# Reading a minibinder interface on maize BAK6

The starting design is an 84-residue helical minibinder that lays its first and fourth helices against a short, largely hydrophobic helix of the disease resistance protein BAK6 from Zea mays.

The target sequence, which may be one domain of the protein: NTDGDILYKQRLAWEDPNNVLQSWDPTLANPCTWFHVTCNLNNSVIRVDLGKAGISGPLLPDLGALESLQYMELFGNSLNGSIPSTLGNLTDLISLDLWDNLLTGPIPTTLGSISTLRYLRLYENNLTGPIPPSFGNLTSLLELKLHRNSLSGSIPASLGNIKSLQFLKLNENMLTGTVPLEVLSLVVVGNLTELNIARNNLDGTVRSSGLRVTAVIQDMRIA

The starting binder: MKKAVDAFMIVVKKYYKDKDLKEEFKKFKKKLLKVADKYEGSDDEDGFYKEFEEVIVDFLDEVENPPESMKRRFVTFMVLLLQN

Here is the predicted structure of the unmutated complex.
């Protein structure tokens, strides 16, 4: 089974001191009885759930070949290296949760090709470089959380194309310039309910503390 | 502040594009610019935001009377533009 071979190769690249991958046995016909792995009726992997598993090591590019994957939940580990650009090939992906790891390097522009994506959470890493303008193509996206990284450059105006977007958290980065009108307009013409841009290098009005004030927009959670 | 009013009107006109509100938009923009002129150089932020809110809510009540959540979204949008 191709998906099992991919995941077993990934297991071999990881350090797993808590033995959470012990059931990932390549001698089985498919990975669908492996703990933390969920398959569809055709025995293709649709979920990998390894949140806070104590795993360390890199994400292999081979993960981009898990053609049916819908949920990659790898948050709260010690994953290192860069996010593989091949993850952009996961055209059924709904949720990519890589937050709270040790990931470095740029966010791949290819992630903007995953039109099914609803949740993109990469916060609390050491990611660098720009927010890809290609993310404007993620027109099903509900959450874009990139806060607490070292992202630089301006906020792309193309993010204003994501009318479905409800949560945009970009705080605690190195972002510059002003917030584009297109992005701010999502408060009125879109569904944006939370915008957090605090603790960046953005232009605009500075409060008495010297920090730009973030906005929290509450439609259904009015205090 | 003038830039914030101009940007705000772009979005308001787009939001109400299916309504014939030419004179209402002109009057509304003039009122917003008067608030901007009144508070130019002022450090009275509370008064400033309150007056913008009043003008925006009065306009929305006149043309549609949308839900309170939508009124808050328009007011929030102006605040964001003024801080930008």
């Amino acid at each position: 089974n191709t998906d099992g071979d991919i995941l077993y190769k990934q297991r071999l690249a990881w350090e797993d001191p808590n033995n959470v991958l012990q059931s990932w046995d390549p001698t089985l016909a498919n990975p669908c009885t492996w703990f933390h792995v969920t398959c569809n009726l055709n025995n293709s992997v649709i979920r990998v759930d390894l949140g806070k598993a104590g795993i360390s090591g890199p994400l292999l590019p081979d993960l981009g070949a898990l053609e049916s994957l819908q949920y990659m939940e790898l948050f709260g580990n010690s994953l290192n290296g860069s996010i593989p650009s091949t993850l952009g090939n996961l055209t059924d992906l709904i949720s990519l949760d890589l937050w709270d790891n040790l990931l470095t390097g740029p966010i791949p522009t290819t992630l903007g090709s995953i039109s099914t994506l609803r949740y993109l959470r990469l916060y609390e890493n050491n990611l660098t470089g720009p927010i890809p303008p290609s993310f404007g193509n993620l027109t099903s996206l509900l959450e874009l959380k990139l806060h607490r990284n070292s992202l630089s450059g301006s906020i792309p105006a193309s993010l204003g194309n994501i009318k479905s977007l409800q949560f945009l958290k970009l705080n605690e980065n190195m972002l510059t310039g002003t917030v584009p009108l297109e992005v701010l307009s999502l408060v009125v013409v879109g569904n944006l309910t939370e915008l957090n841009i605090a603790r960046n290098n953005l232009d605009g009005t500075v409060r008495s503390s010297g920090l730009r004030v973030t906005a929290v927009i509450q439609d259904m959670r009015i205090a | 502040m003038k830039k914030a009013v101009d940007a705000f009107m772009i979005v308001v006109k787009k939001y109400y594009k299916d309504k014939d509100l030419k004179e209402e938009f002109k009057k509304f923009k003039k009122k917003l610019l008067k608030v901007a002129d009144k508070y130019e150089g002022s450090d009275d932020e509370d008064g400033f935001y309150k007056e913008f809110e009043e003008v925006i809510v009065d306009f929305l009540d006149e043309v549609e009377n949308p839900p309170e959540s939508m009124k808050r979204r328009f007011v929030t949008f102006m605040v964001l533009l003024l801080q930008n």

On binder helix 1, A7 meets target L181, while V11 and Y15 rest against target V188. From helix 4, M70, F74 and F77 also gather around V188, T76 touches target V187, and L80 covers target L184. Polar contacts border this patch: binder R73 pairs with target D219, binder E45 pairs with target R207, and the binder's terminal Q83 and N84 hydrogen-bond to target loops.

All structures and binding outcomes here are computational estimates, and none has been measured. Each variant is compared with the baseline, meaning the best design up to that point.

## Helix 4 and the periphery

The A7I/L80V double mutation sharply reduces predicted affinity for the target. In the baseline, binder A7 touches target L181, and binder L80 reaches target L184, L195 and A215. The variant has no reliable docked structure, so there are no new contacts to read. Isoleucine may crowd the first site or valine may fall short at the second, and both are β-branched, which helices tend to dislike. The two effects cannot be separated, and neither mutation is kept.

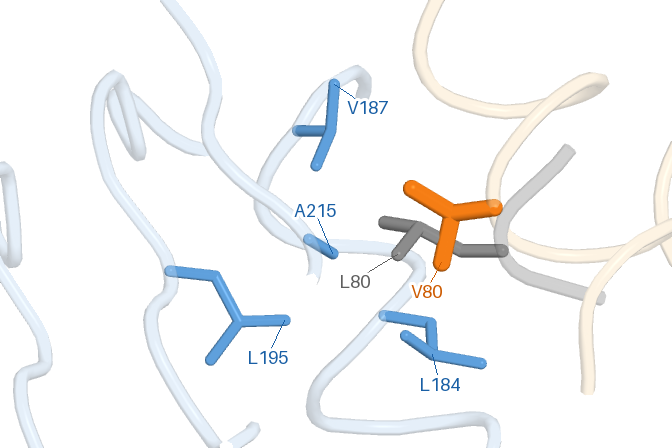
Binder L80V beside target L184, V187, L195 and A215, with the old side chain gray, the new one orange and target residues blue. Here and below, any dashes link polar atoms that lie close in one sampled model; the description keeps to bonds found in a majority of the models.

Should S69Y/L80V/N84W be adopted, the target is expected to be held more weakly. Binder Y69 finds no lasting partner, and the shorter V80 keeps target L184 and A215 but loses L195. Binder W84 retains the hydrogen bond to the target V179 backbone and lies against L181 and L184, but gives up the bond to target R212. The binder also shifts, gaining a salt bridge from its E53 to target R221 while its R73 loses its hydrogen bonds to the target backbone. The losses plausibly outweigh the gains, and the baseline stays.

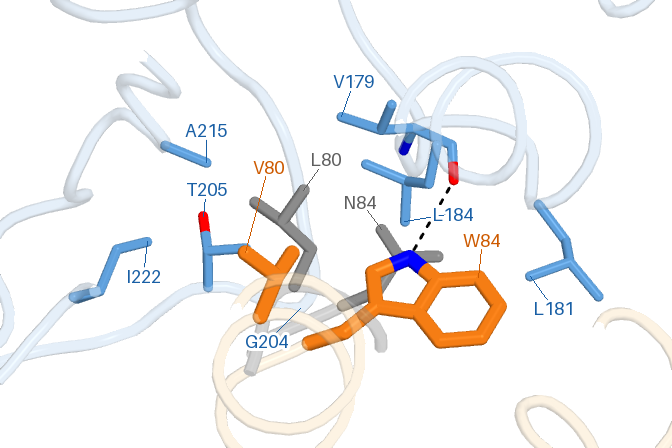
Binder N84W and L80V, with target residues including V179, L181, L184 and A215.

With G47K, the modelled complex seems about as tightly bound. Neither glycine nor lysine at this helix 3 position makes a lasting contact with the target. The pose moves, bringing binder I10 and V11 onto target L181 and binder E45 into a hydrogen bond with target S208, while binder N84 lets go of target R212. These changes appear to balance, and G47 stays.

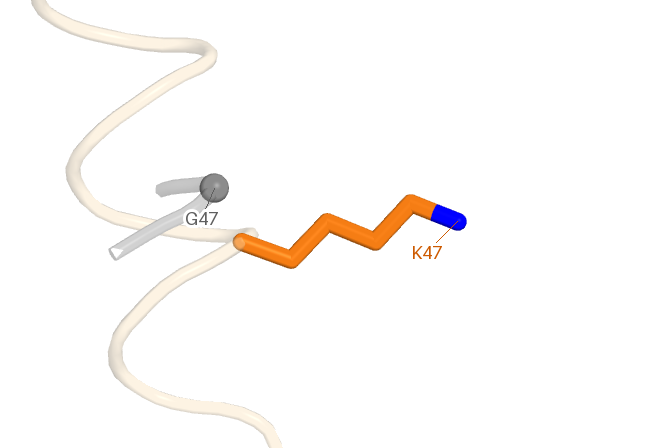
Binder G47K, with no target residue near enough to be drawn.

## The salt bridges and their neighbours

The binder with S69K/M70L/R73V is predicted to bind much less avidly than the baseline. Binder S69 only grazes target D219, and M70 leans on target V188, but R73 does several jobs. It lies along target V187, donates hydrogen bonds to the backbones of V187 and L192, and forms the salt bridge with D219. Valine can do none of that polar work, which may be why no convincing complex emerges, although the other mutations could contribute. The set is dropped.

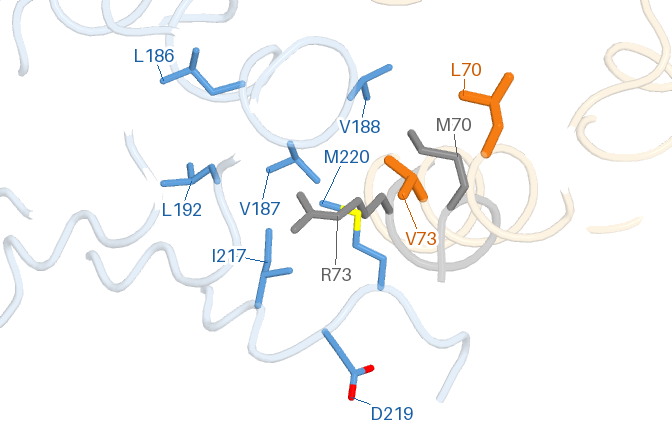
Binder R73V and M70L, with target residues including V187, V188, L192 and D219.

The E45Y/L80I pair probably reduces computed affinity. On binder helix 3, Y45 forfeits the salt bridge to target R207 and finds nothing in its place. Binder I80 still touches target L184 and A215, trading L195 for I217. Elsewhere, binder I10 and V11 reach target L181, but binder N84 loses its hydrogen bond to target V179 and its contact with L184. Either the missing charge pair or the disturbed C-terminus could be responsible, and the baseline is unchanged.

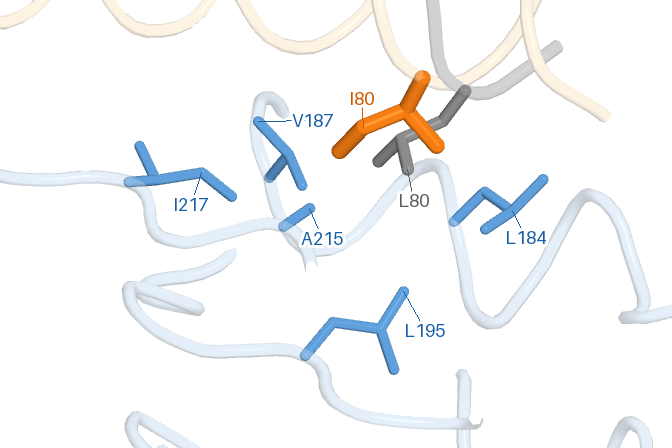
Binder L80I among target L184, V187, L195, A215 and I217.

Should S69K/R73M/T76W be adopted, the prediction is that the target will be held far more weakly. Methionine resembles the aliphatic stem of binder R73 but lacks the charged head that engages target D219 and the nearby backbone. Tryptophan adds considerable bulk where binder T76 meets target V187. The variant cannot be placed with confidence, so both explanations remain inferences, and nothing carries forward.

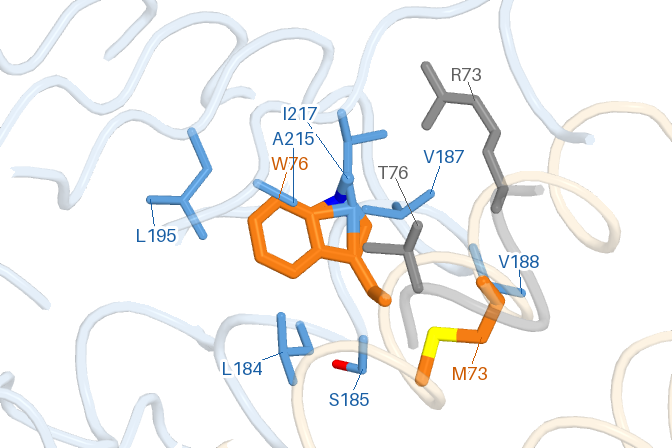
Binder R73M and T76W near target L184, V187, V188 and I217, with the old binder laid onto the new pose.

With A7V/R73Y/T76M, the computed complex seems much more loosely bound. The mutations enlarge binder A7 against target L181 and replace both R73 and T76 over target V187, leaving no trustworthy binding mode. Tyrosine can donate a hydrogen bond, but it cannot form a salt bridge with target D219. Loss of the arginine is again a likely cause, though it is not isolated here, and the starting design remains the baseline.

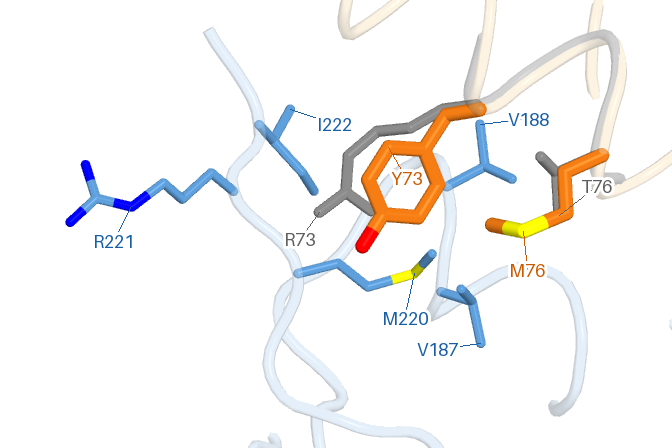
Binder R73Y and T76M near target V187, V188, M220, R221 and I222, with the old binder overlaid on the new pose.

## The C-terminus

The binder with N84D is predicted to bind less avidly than the baseline, though with some doubt. Binder N84 sits against target V179 and L184 and hydrogen-bonds to the V179 backbone and to R212. D84 touches only target G204. Aspartate is nearly the same shape as asparagine, but it has no side-chain donor, and its charge is costly to bury beside hydrophobic residues. New contacts from binder R72 to target D219 and M220 apparently fail to compensate, so N84 stays.

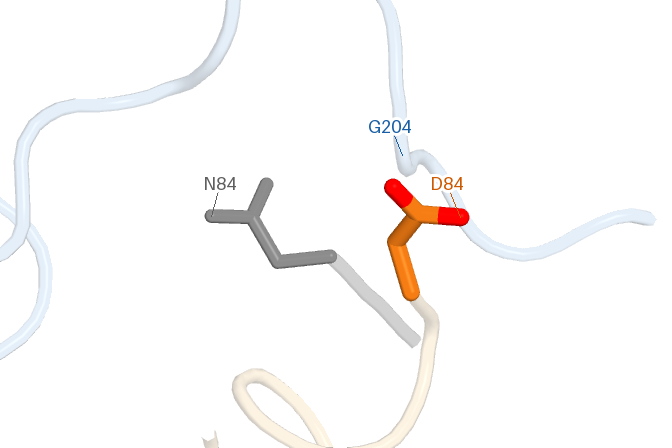
Binder N84D beside target G204, with the old binder superimposed on the new pose.

## The hydrophobic patch from L181 to V188

The F77L mutation enhances predicted affinity for the target. On binder helix 4, F77 spans target L181, L184, S185 and V188, whereas L77 touches just L184 and V188. Binder I10 and V11 now settle on target L181, and binder R72 hydrogen-bonds to the backbone of target Q218. The smaller side chain may fit this aliphatic surface more comfortably. The helix 1 contacts are unlikely to be the whole explanation, since they also appear with G47K and E45Y/L80I. F77L joins the baseline.

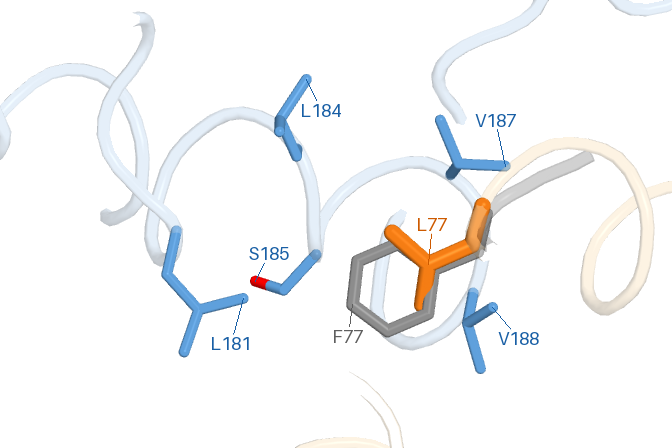
Binder F77L against target L181, L184, S185, V187 and V188.

Should F74H be adopted, the target is expected to be held far more weakly. Binder F74 rests on target V188, and with histidine there the model finds no dependable placement. A smaller, polar ring is presumably a poor partner for valine, which cannot satisfy its hydrogen-bonding groups. Because this is a single mutation, the effect belongs to position 74, and phenylalanine is retained.

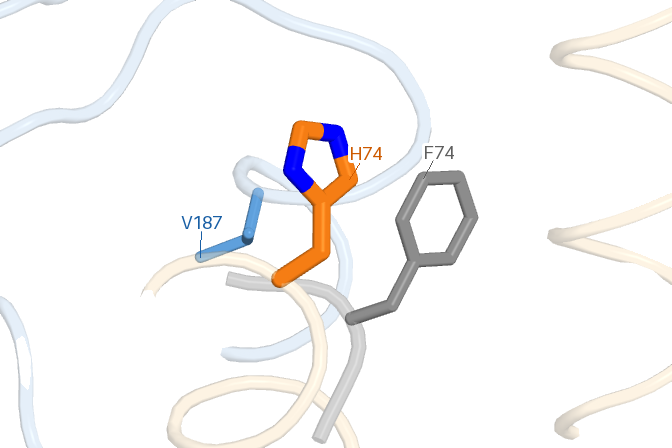
Binder F74H near target V187, with the old binder laid onto the new pose.

With A7Q/E64D, the modelled complex seems slightly more tightly bound. Binder Q7 touches target L181 just as alanine does, and binder loop position 64 has no steady partner with either acid. The contacts do not explain this small gain, and neither mutation can claim it alone. Both join F77L in the baseline.

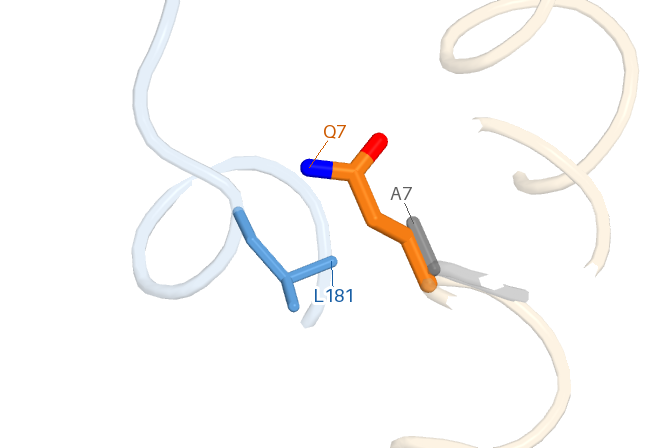
Binder A7Q next to target L181.

The binder with V11L/R73Y should, by prediction, bind far less avidly than the baseline. Binder V11 fits against target L181, S185 and V188, where leucine may be too large. Binder R73 here touches target V187 and I217 and still makes its backbone hydrogen bonds and its salt bridge to D219. As with the earlier replacements of this arginine, no credible complex forms, although V11L may share the blame. Both are left behind.

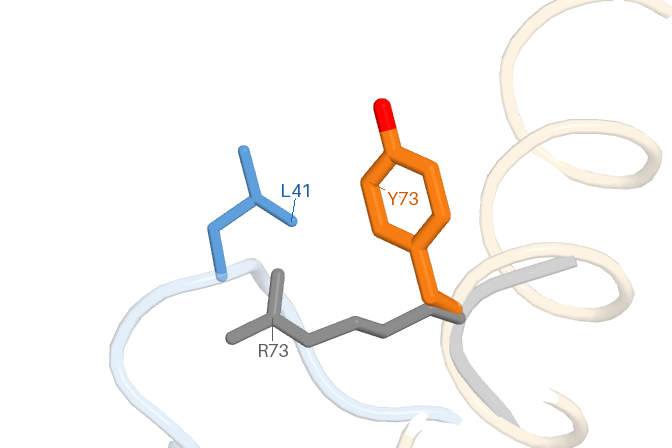
Binder R73Y and target L41, with the old binder overlaid on the new pose.

## The rim of the interface

The Y15K/V75L/Q83N combination slightly enhances computed affinity. In the baseline, binder Y15 covers target V188 and V189. K15 keeps V188, presumably through its aliphatic stem, while binder K14 picks up V189. Binder position 83 exchanges a backbone hydrogen bond with target T205 for one with target R212, position 75 has no lasting target contact before or after, and binder M70 comes off target V188. No single change clearly accounts for the gain, and all three mutations carry forward.

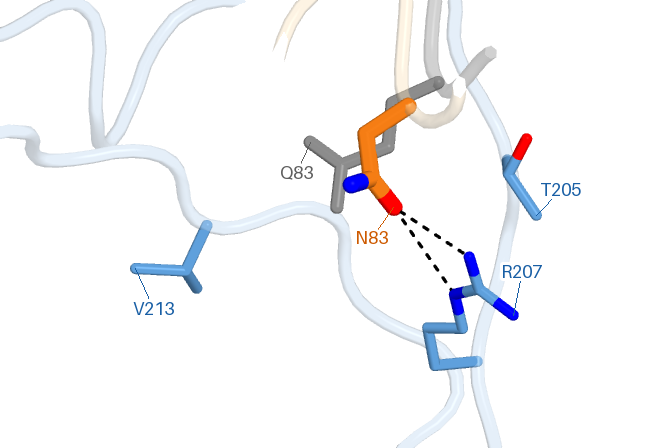
Binder Q83N with target T205, R207 and V213.

Should D37E/S69E be adopted, the target is predicted to be held about equally tightly. Position 37 on binder helix 2 engages nothing on the target in either form. Binder E69 touches target V213, where serine only brushes D219. Binder R72 and R73 gain contacts with target L211 and V213 respectively, but R72 also approaches the similarly charged target R212, and binder N83 loses its bond to that residue. The trade appears even, and the pair is not kept.

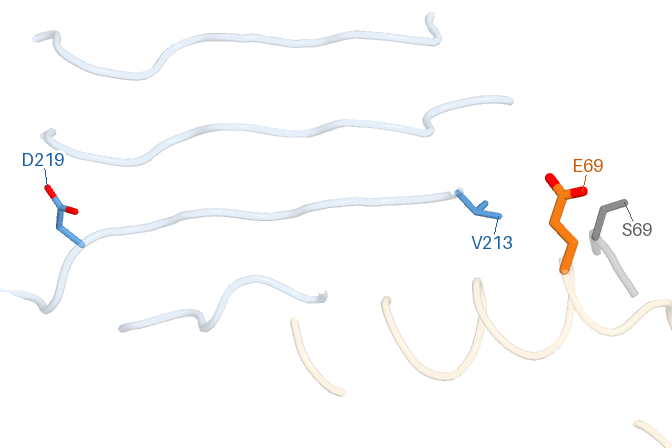
Binder S69E beside target V213 and D219.

## What this surface asks of a binder

The best design overall carries A7Q/Y15K/E64D/V75L/F77L/Q83N. It has a confidently modelled interface and is predicted to bind far better than the start.

Its sequence: MKKAVDQFMIVVKKKYKDKDLKEEFKKFKKKLLKVADKYEGSDDEDGFYKEFEEVIVDFLDEVDNPPESMKRRFLTLMVLLLNN

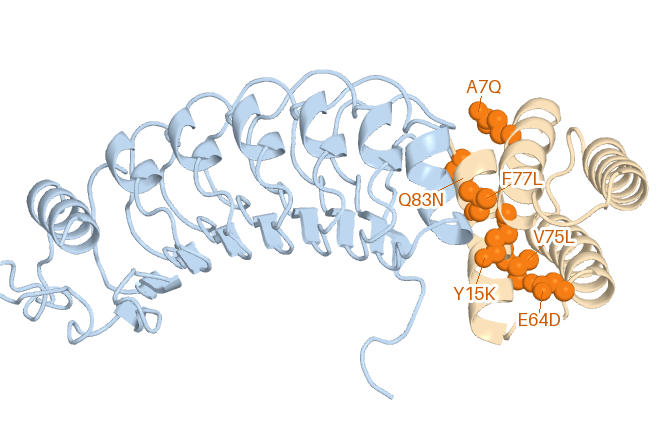
The whole final complex, with the target pale blue, the binder pale orange and the side chains that differ from the start as orange spheres.

The predictions favor a close-fitting hydrophobic face over target L181, L184, V187 and V188, supplied by binder I10, V11, F74, T76, L77 and L80. Single mutations give the clearest guidance: leucine is preferred to phenylalanine at 77, and phenylalanine is strongly preferred to histidine at 74. Leucine is the safer choice at 80, although valine and isoleucine appear there only alongside other mutations. At binder positions 7 and 15, long polar side chains such as glutamine and lysine can still cover hydrophobic target residues.

Around that face, the predictions favor arginine at binder position 73, where it engages both target D219 and the backbone of V187 and L192. Every variant lacking it fares far worse, albeit always with other mutations present. More tentatively, they favor a neutral amide at 84 for the target V179 backbone and an acid at 45 opposite target R207. They argue against removing R73, making position 74 polar, placing a β-branched residue at 80 and, probably, putting a negative side chain at 84.